The site on this Hpt domain-containing protein, from an unclassified Paracoccus, posed a mixed chemical problem. A run of acidic side chains lay beside a greasy helical surface, so an antibody Fv had to accommodate both charge and hydrocarbon within one footprint.

Target sequence: MLDWGRIHELREEVGEDEFSLILDLFLDEVEGVVMRLAGREPARLASDLHFLVGCARNLGFRSFDRICVRSERLACNDRADEIRLDELIACYASSKRALFQGLQADQLGEGRWRA

Starting Fv: VH: DVQLQESGPSLVKPSQTLSLTCSVTGDSVSKKLWSWIRKFPGNRLEYMGFVYQNILPYYNPSLKSRISITRDTSKNQYYLDLNSVTTEDTATYYCANRGKGYWGQGTLVTVSA VL: DIVLTQSPATLSVTPGNSVSLSCRASQSIGKHLHWYQQKSHESPRLLIKYASTLLSGIPSRFSGSGSGTDFTLSINSVETEDFGMYFCQQSNRLPLTFGGGTKLEIK

Structure prediction before any mutation:
Amino acid sequence: MLDWGRIHELREEVGEDEFSLILDLFLDEVEGVVMRLAGREPARLASDLHFLVGCARNLGFRSFDRICVRSERLACNDRADEIRLDELIACYASSKRALFQGLQADQLGEGRWRA
Amino acid sequence: DVQLQESGPSLVKPSQTLSLTCSVTGDSVSKKLWSWIRKFPGNRLEYMGFVYQNILPYYNPSLKSRISITRDTSKNQYYLDLNSVTTEDTATYYCANRGKGYWGQGTLVTVSA
Amino acid sequence: DIVLTQSPATLSVTPGNSVSLSCRASQSIGKHLHWYQQKSHESPRLLIKYASTLLSGIPSRFSGSGSGTDFTLSINSVETEDFGMYFCQQSNRLPLTFGGGTKLEIK
Repeated sequence: MLDWGRIHELREEVGEDEFSLILDLFLDEVEGVVMRLAGREPARLASDLHFLVGCARNLGFRSFDRICVRSERLACNDRADEIRLDELIACYASSKRALFQGLQADQLGEGRWRA
Repeated sequence: DVQLQESGPSLVKPSQTLSLTCSVTGDSVSKKLWSWIRKFPGNRLEYMGFVYQNILPYYNPSLKSRISITRDTSKNQYYLDLNSVTTEDTATYYCANRGKGYWGQGTLVTVSA
Repeated sequence: DIVLTQSPATLSVTPGNSVSLSCRASQSIGKHLHWYQQKSHESPRLLIKYASTLLSGIPSRFSGSGSGTDFTLSINSVETEDFGMYFCQQSNRLPLTFGGGTKLEIK
């Protein structure tokens, strides 16, 4: 579900002391795009999904990355009606929950869930 | 090691756009958080904003819609554009990488007729 | 915006003596406060992050303390290389903000 190597790299890139603040800002922007997808506006669909793929990779949301990539392909091939927005939203919510659960457990910067 | 270097005009006229370039060596602007900070006469520091990869940039509300921070990954550079400048925008402008607290040397920009 | 108020504005000290610099936040920022040093004609240098964590390469005579709204940077036995400007900066809320600075100068 999550790439913790990437998540720790993100923490290092934005700064340890600002990580939670920048992460919250980051997630708020992603959630705004997810809400726009719920409107199913065709003109923005492919570009919004492309944005979410980039965000998923940056956040280390591996499962969300996969579902966004699949959804982008569908949008680009005139198969937008096959996009499972409910699954995309659920995958995001699960990824966010796992992220904060893992961050709470990783008080020393290392965790037992690392691969 | 990471090095940041600001470049651009040292004098800009009021109502024009102030455009600065930060050239980065030792790291990629496609990654990490890249900021602009300015220091006014009298030593007041202001955080202007940042850009991070393909995520929307963050801008200080005090600068409203006057500011734009962009990047060019092929040149490994990122940029500041500040529109409609006044004499109150006279400052030393720094680019910065927040991960390790690295700052450029700074460039003084004077806004004067 | 979170306002950081540094005091005193200027601090005159004889090398070898110890000093404390104050930074007060307009609202609680937990431990999200950082200290920078800027010497004449140089870029700011981060000394202490997260109120009390000394960065690698910074002399141990520097220390930081506090949480919430009241923070202190302490320098034990000031050396001539320590003179310059000191700024606090908060990272609890965007926009990131800086204090007005304390100038440390030779007495």

All structures and binding outcomes here were computed, not measured. Numbering is sequential along each chain. Binder residues are labelled heavy or light, and "the parent" means the best design up to that point.

## Design 1: heavy K32R and G99N

Heavy Lys32 lay against target Glu13, and heavy Gly99 grazed target Gly15. With K32R and G99N, the binder was predicted to grip more tightly than the starting Fv, and both swaps were kept. Heavy Asn99 packed on Gly15, while heavy Arg32 only brushed Glu12 and Glu13. Asparagine may have filled empty space, but neither swap was tested alone.

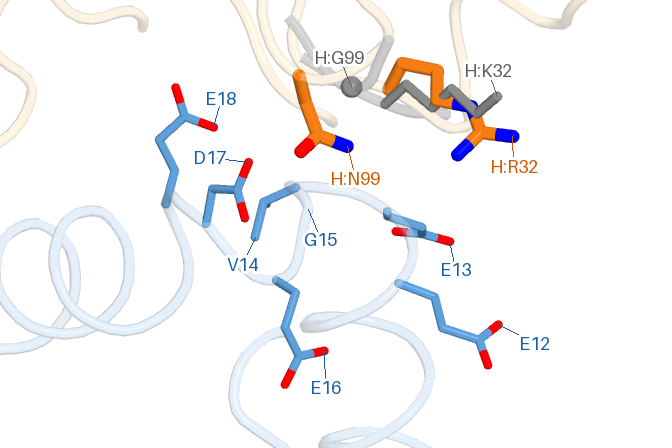
Heavy K32R and G99N near target Glu12 to Glu18, with old side chains gray, new ones orange and target residues blue. In every panel, a dashed line is a polar contact in that particular model; the text counts only contacts that most of the models share.

## Design 2: heavy Y52R

Heavy Tyr52 hydrogen-bonded to target Arg6 and Glu13 and packed on Leu10, Glu13, Val14 and Phe26. Y52R greatly reduced predicted engagement and was dropped. No reliable pose emerged. Arginine probably suited neither the greasy surface nor the nearby positive Arg6.

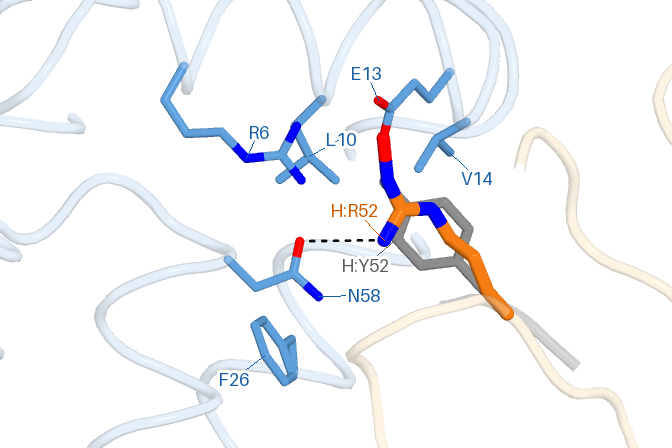
Heavy Y52R with target Arg6, Leu10, Glu13, Val14 and Phe26.

## Design 3: heavy Y52P and N99F

Y52P replaced the same tyrosine, and N99F replaced the heavy asparagine resting on target Gly15. The modelled complex seemed far more loosely bound, so the parent stayed. The binder could not be placed with confidence. Losing the tyrosine ring was a plausible cause, though N99F may have contributed.

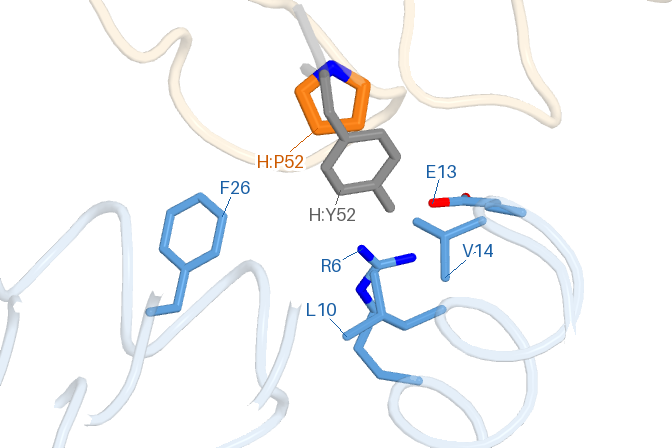
Heavy Y52P with target Arg6, Leu10, Glu13, Val14 and Phe26.

## Design 4: heavy Q53K and light S91F

Heavy Gln53 hydrogen-bonded to target Glu13, and light Ser91 hardly reached target Leu21. With Q53K and S91F, the complex was predicted to be more stable, and this became the parent. Heavy Lys53 formed a salt bridge with Glu13, despite sitting near the like-charged Arg6, and light Phe91 packed on Asp17. Either the charge pair or the added bulk could have helped.

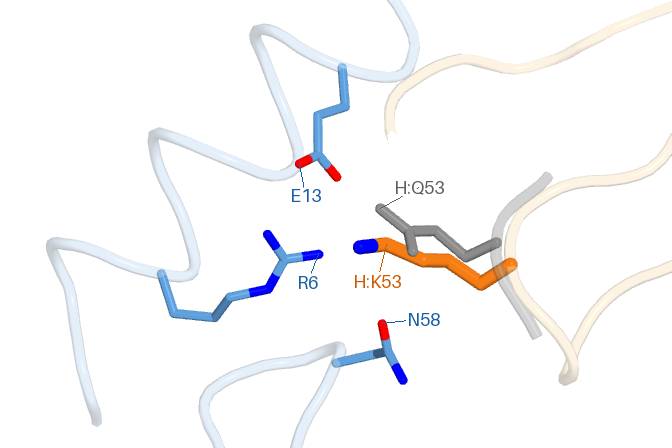
Heavy Q53K with target Arg6, Glu13 and Asn58.

## Design 5: heavy P57T

Heavy Pro57, in CDR-H2, had no lasting contact with the target. Predicted engagement strengthened with P57T, which was carried forward. The threonine made no steady contact either, but heavy Lys53 gained a hydrogen bond to target Asn58, and heavy Asn99 one to the Glu12 backbone. Heavy Tyr52 stopped packing on Glu13. Removing proline's constraint may have let the loop settle differently.

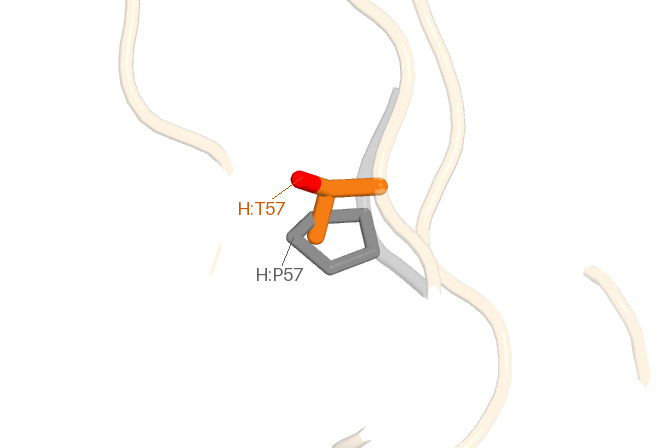
Heavy P57T, with no target residue close enough to draw.

## Design 6: heavy K53Q and light F91S

These swaps reversed the pair from design 4. Heavy Lys53 had bonded to target Glu13 and Asn58, and light Phe91 had packed on Asp17 and Glu18. The variant looked like a worse binder in the prediction and was set aside. Glutamine kept only a hydrogen bond to Glu13, and serine merely skimmed the target. This supported the pair without separating its members.

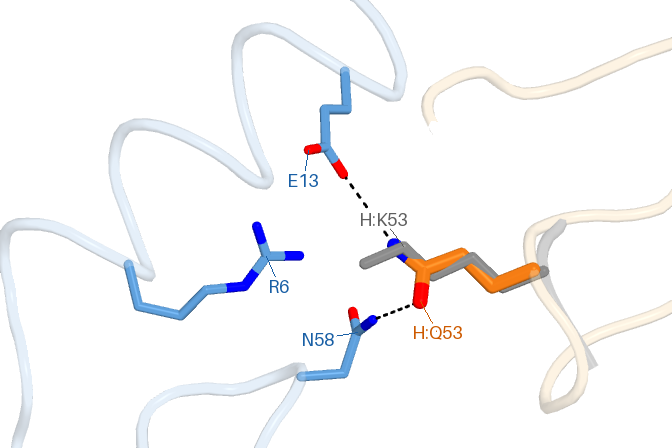
Heavy K53Q with target Arg6, Glu13 and Asn58.

## Design 7: heavy R32K and Y52G

Heavy Arg32 brushed target Glu12 and Glu13, while heavy Tyr52 bonded to Arg6 and Glu13 and covered Leu10 and Val14. Once R32K and Y52G were made, the predicted grip was far looser, and both were discarded. There was no trustworthy pose. Lysine had been accommodated in the starting Fv, so removing the ring was the likelier cause.

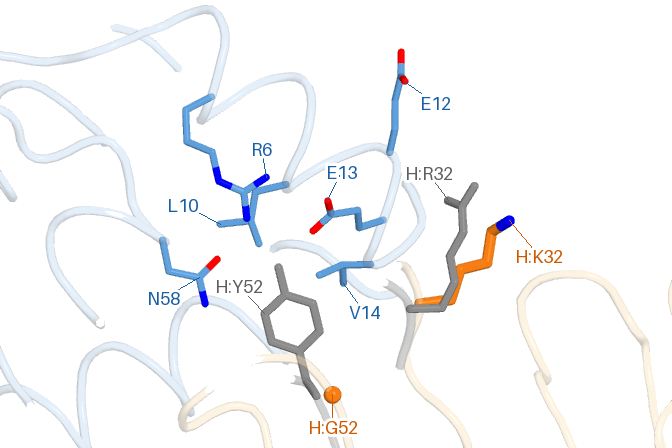
Heavy R32K and Y52G with target Arg6, Leu10, Glu12, Glu13 and Val14.

## Design 8: heavy Y52R

Y52R was tried on the newer parent, where the tyrosine still touched target Arg6, Leu10, Glu13 and Val14. Computed engagement fell sharply, and the parent stood. Again the pose was uncertain, suggesting that the intervening gains could not make up for the ring.

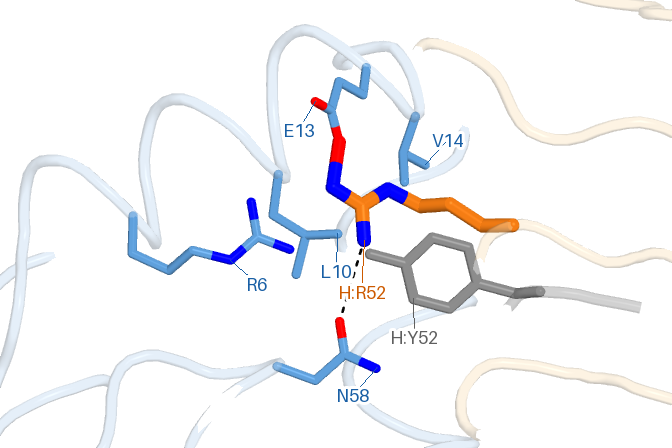
Heavy Y52R with target Arg6, Leu10, Glu13, Val14 and Asn58.

## Design 9: heavy I55L and light F91S

Heavy Ile55 packed on target Phe26 and Asn58, and light Phe91 on Asp17 and Glu18. With I55L and F91S, the predicted complex seemed more loosely bound, and neither was kept. Leucine preserved both contacts and added Gly54, whereas serine packed only on Glu18. That pointed toward the lost light-chain ring, although leucine's different shape could also have mattered.

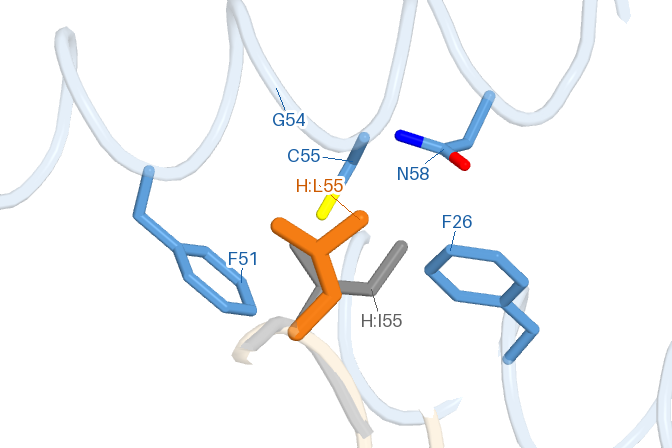
Heavy I55L with target Phe26, Phe51, Gly54 and Asn58.

## Design 10: heavy I55K

I55K put a charge in place of the isoleucine lying on target Phe26 and Asn58. The complex was expected to be much less stable, so the swap was rejected. Lysine found no steady partner, the pose shifted, and heavy Lys53 lost its bond to Asn58. This partly aromatic patch probably needed a nonpolar neighbor.

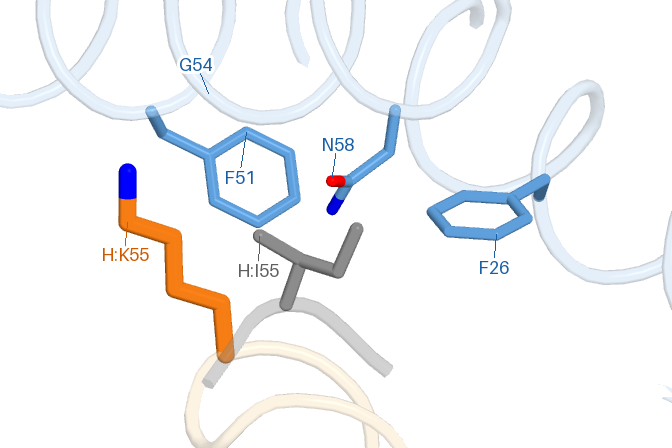
Heavy I55K with target Phe26, Phe51, Gly54 and Asn58.

## Design 11: heavy I55N and light Y50H

Heavy Ile55 again started on target Phe26 and Asn58, and light Tyr50 lay against Asp17. Predicted engagement faded with I55N and Y50H, leaving the parent in place. Histidine still packed on Asp17, but asparagine lost steady contact. Heavy Tyr52 picked up Phe26 and Asn58, while heavy Leu56 left Leu25 and light His34 left Asp17. The result fitted a preference for hydrocarbon at heavy 55, without isolating it.

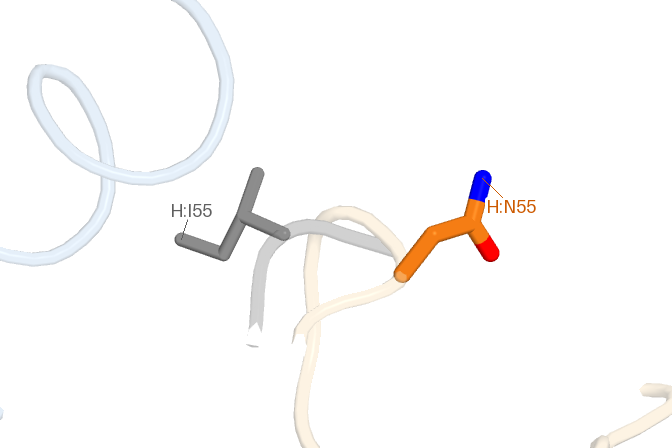
Heavy I55N, with no target residue close enough to draw.

## Design 12: heavy F50Y and light H34R

Heavy Phe50 packed on target Ile22 and Leu25, and light His34 on Asp17. The F50Y and H34R variant was computed to be a far worse binder and went no further. Arginine gained a salt bridge to Asp17, but the new tyrosine held no steady contact, and light Tyr50 came off Asp17. The hydroxyl may have been unwelcome on a greasy surface, or arginine may have crowded its neighbors.

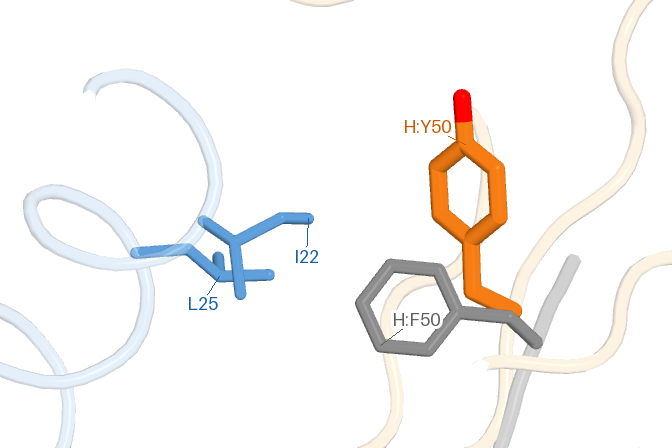
Heavy F50Y with target Ile22 and Leu25.

## Design 13: heavy G101E

Heavy Gly101, in CDR-H3, had no stable contact with the target. Once G101E was made, the binder was predicted to grip far more tightly, and it became the parent. The glutamate also stayed off the target, so its effect was presumably indirect, perhaps through loop shape. Heavy Leu33 gained a backbone-to-backbone hydrogen bond with Glu13, and heavy Tyr52 packed on Glu13 again. Heavy Arg98 gave up its Glu18 salt bridge and replaced heavy Asn99 in bonding to the Glu12 backbone, while light Phe91 left Glu18.

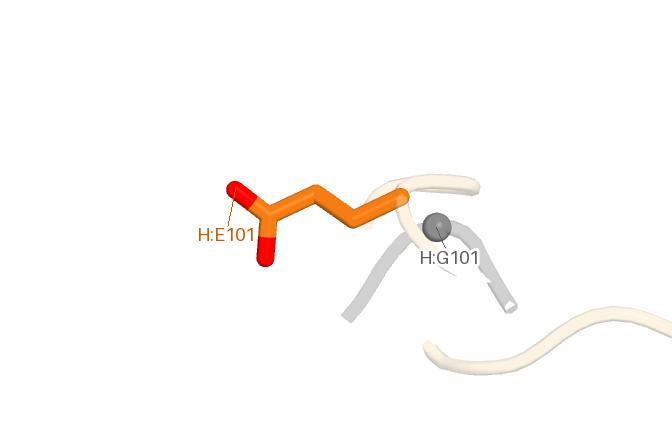
Heavy G101E, with no target residue close enough to draw.

## Design 14: heavy Y52F and light R93Q

Heavy Tyr52 bonded to target Arg6 and Glu13 and packed on Leu10, Glu13 and Val14; light Arg93 just grazed Leu21. Y52F with R93Q gave predicted engagement comparable to the parent's, and the pair was not adopted. Phenylalanine kept the packing without the hydrogen bonds, and glutamine remained as peripheral as arginine had been.

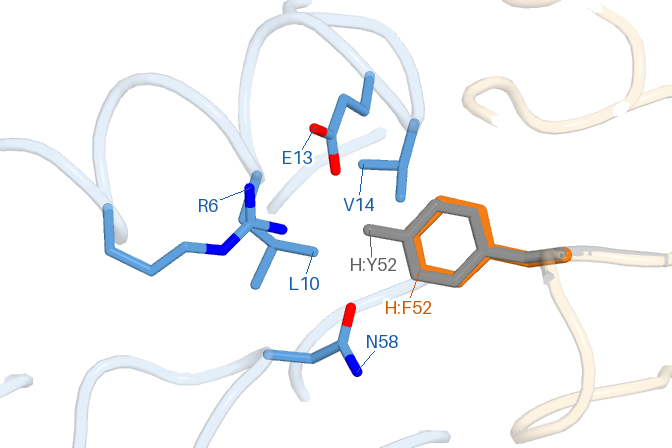
Heavy Y52F with target Arg6, Leu10, Glu13 and Val14.

## Design 15: heavy Y52F

Y52F alone removed the hydroxyl that bonded to target Arg6 and Glu13. The modelled complex seemed about as tightly bound, and the parent was retained. The ring still covered Leu10, Glu13 and Val14. Set against the arginine, proline and glycine designs, this implied that aromatic packing mattered more than the hydrogen bonds.

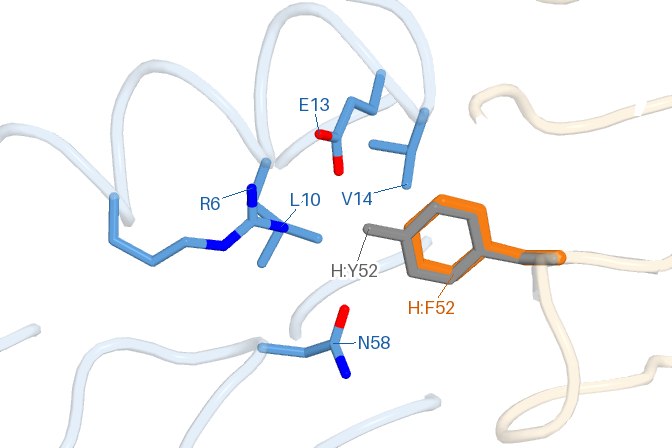
Heavy Y52F with target Arg6, Leu10, Glu13, Val14 and Asn58.

## Design 16: heavy R32H and light T53W

Heavy Arg32 by now formed a salt bridge with target Glu12 and packed on Glu13, while light Thr53 had no steady partner. With R32H and T53W, predicted stability was about unchanged, so the parent remained. Histidine kept only the Glu13 packing, and tryptophan reached the target's terminal Ala115. Light His34 lost a hydrogen bond to Asp17, and heavy Glu101 came near that like charge. The changes may have been minor or may have cancelled.

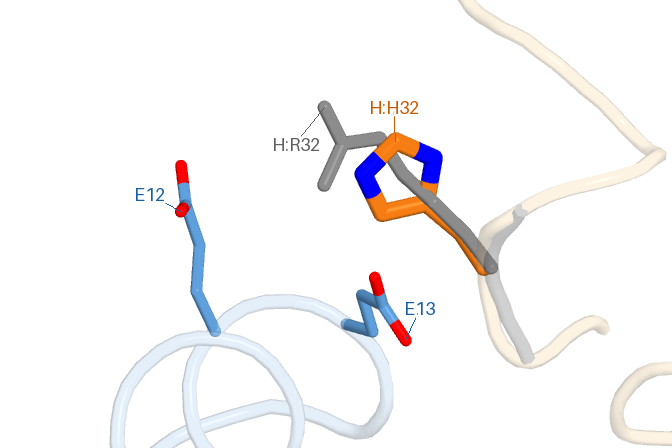
Heavy R32H with target Glu12 and Glu13.

## Design 17: heavy K100H

Heavy Lys100 formed a salt bridge with target Glu18. Predicted engagement weakened greatly with K100H, and the swap was dropped. Histidine scarcely reached Glu18, heavy Arg98 stopped packing on Glu12, and heavy Asn99 and light His34 lost hydrogen bonds to Asp17. The long, charged lysine had probably anchored this network, which a shorter, mostly neutral ring could not do.

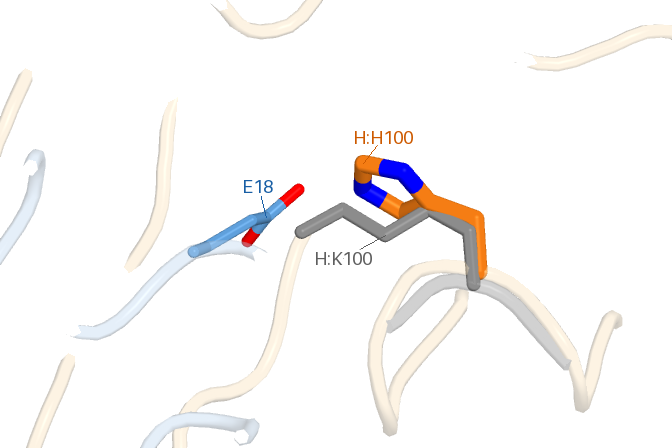
Heavy K100H with target Glu18.

## What the predictions favored

Design 13 was the best overall, with a confidently modelled interface and far better predicted binding than the start. It carried heavy K32R, Q53K, P57T, G99N and G101E, plus light S91F.

Final Fv: VH: DVQLQESGPSLVKPSQTLSLTCSVTGDSVSKRLWSWIRKFPGNRLEYMGFVYKNILTYYNPSLKSRISITRDTSKNQYYLDLNSVTTEDTATYYCANRNKEYWGQGTLVTVSA VL: DIVLTQSPATLSVTPGNSVSLSCRASQSIGKHLHWYQQKSHESPRLLIKYASTLLSGIPSRFSGSGSGTDFTLSINSVETEDFGMYFCQQFNRLPLTFGGGTKLEIK

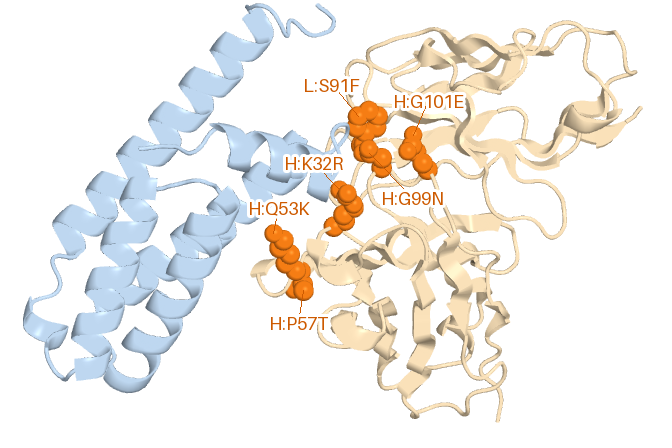
The whole final complex, with the target pale blue, the binder pale orange and side chains that differ from the start as orange spheres.

On the greasy surface, the predictions favored an aromatic ring at heavy 52 over target Leu10 and Val14, with tyrosine or phenylalanine serving equally. They also favored nonpolar isoleucine at heavy 55 against Phe26 and, less certainly, phenylalanine at heavy 50 against Ile22 and Leu25.

Along the acidic stretch, they favored lysine at heavy 100 for Glu18 and, as a pair, heavy Lys53 for Glu13 with light Phe91 for Asp17. Heavy Arg98 and light His34, Lys49 and Tyr50 completed the modelled network. Away from direct contact, threonine at heavy 57 and especially glutamate at heavy 101 were preferred to proline and glycine.

The predictions argued against losing the ring at heavy 52, putting charged or polar groups at heavy 55, and replacing heavy Lys100 with histidine. Even on this acidic target, added positive charge was disfavored where it displaced hydrophobic packing.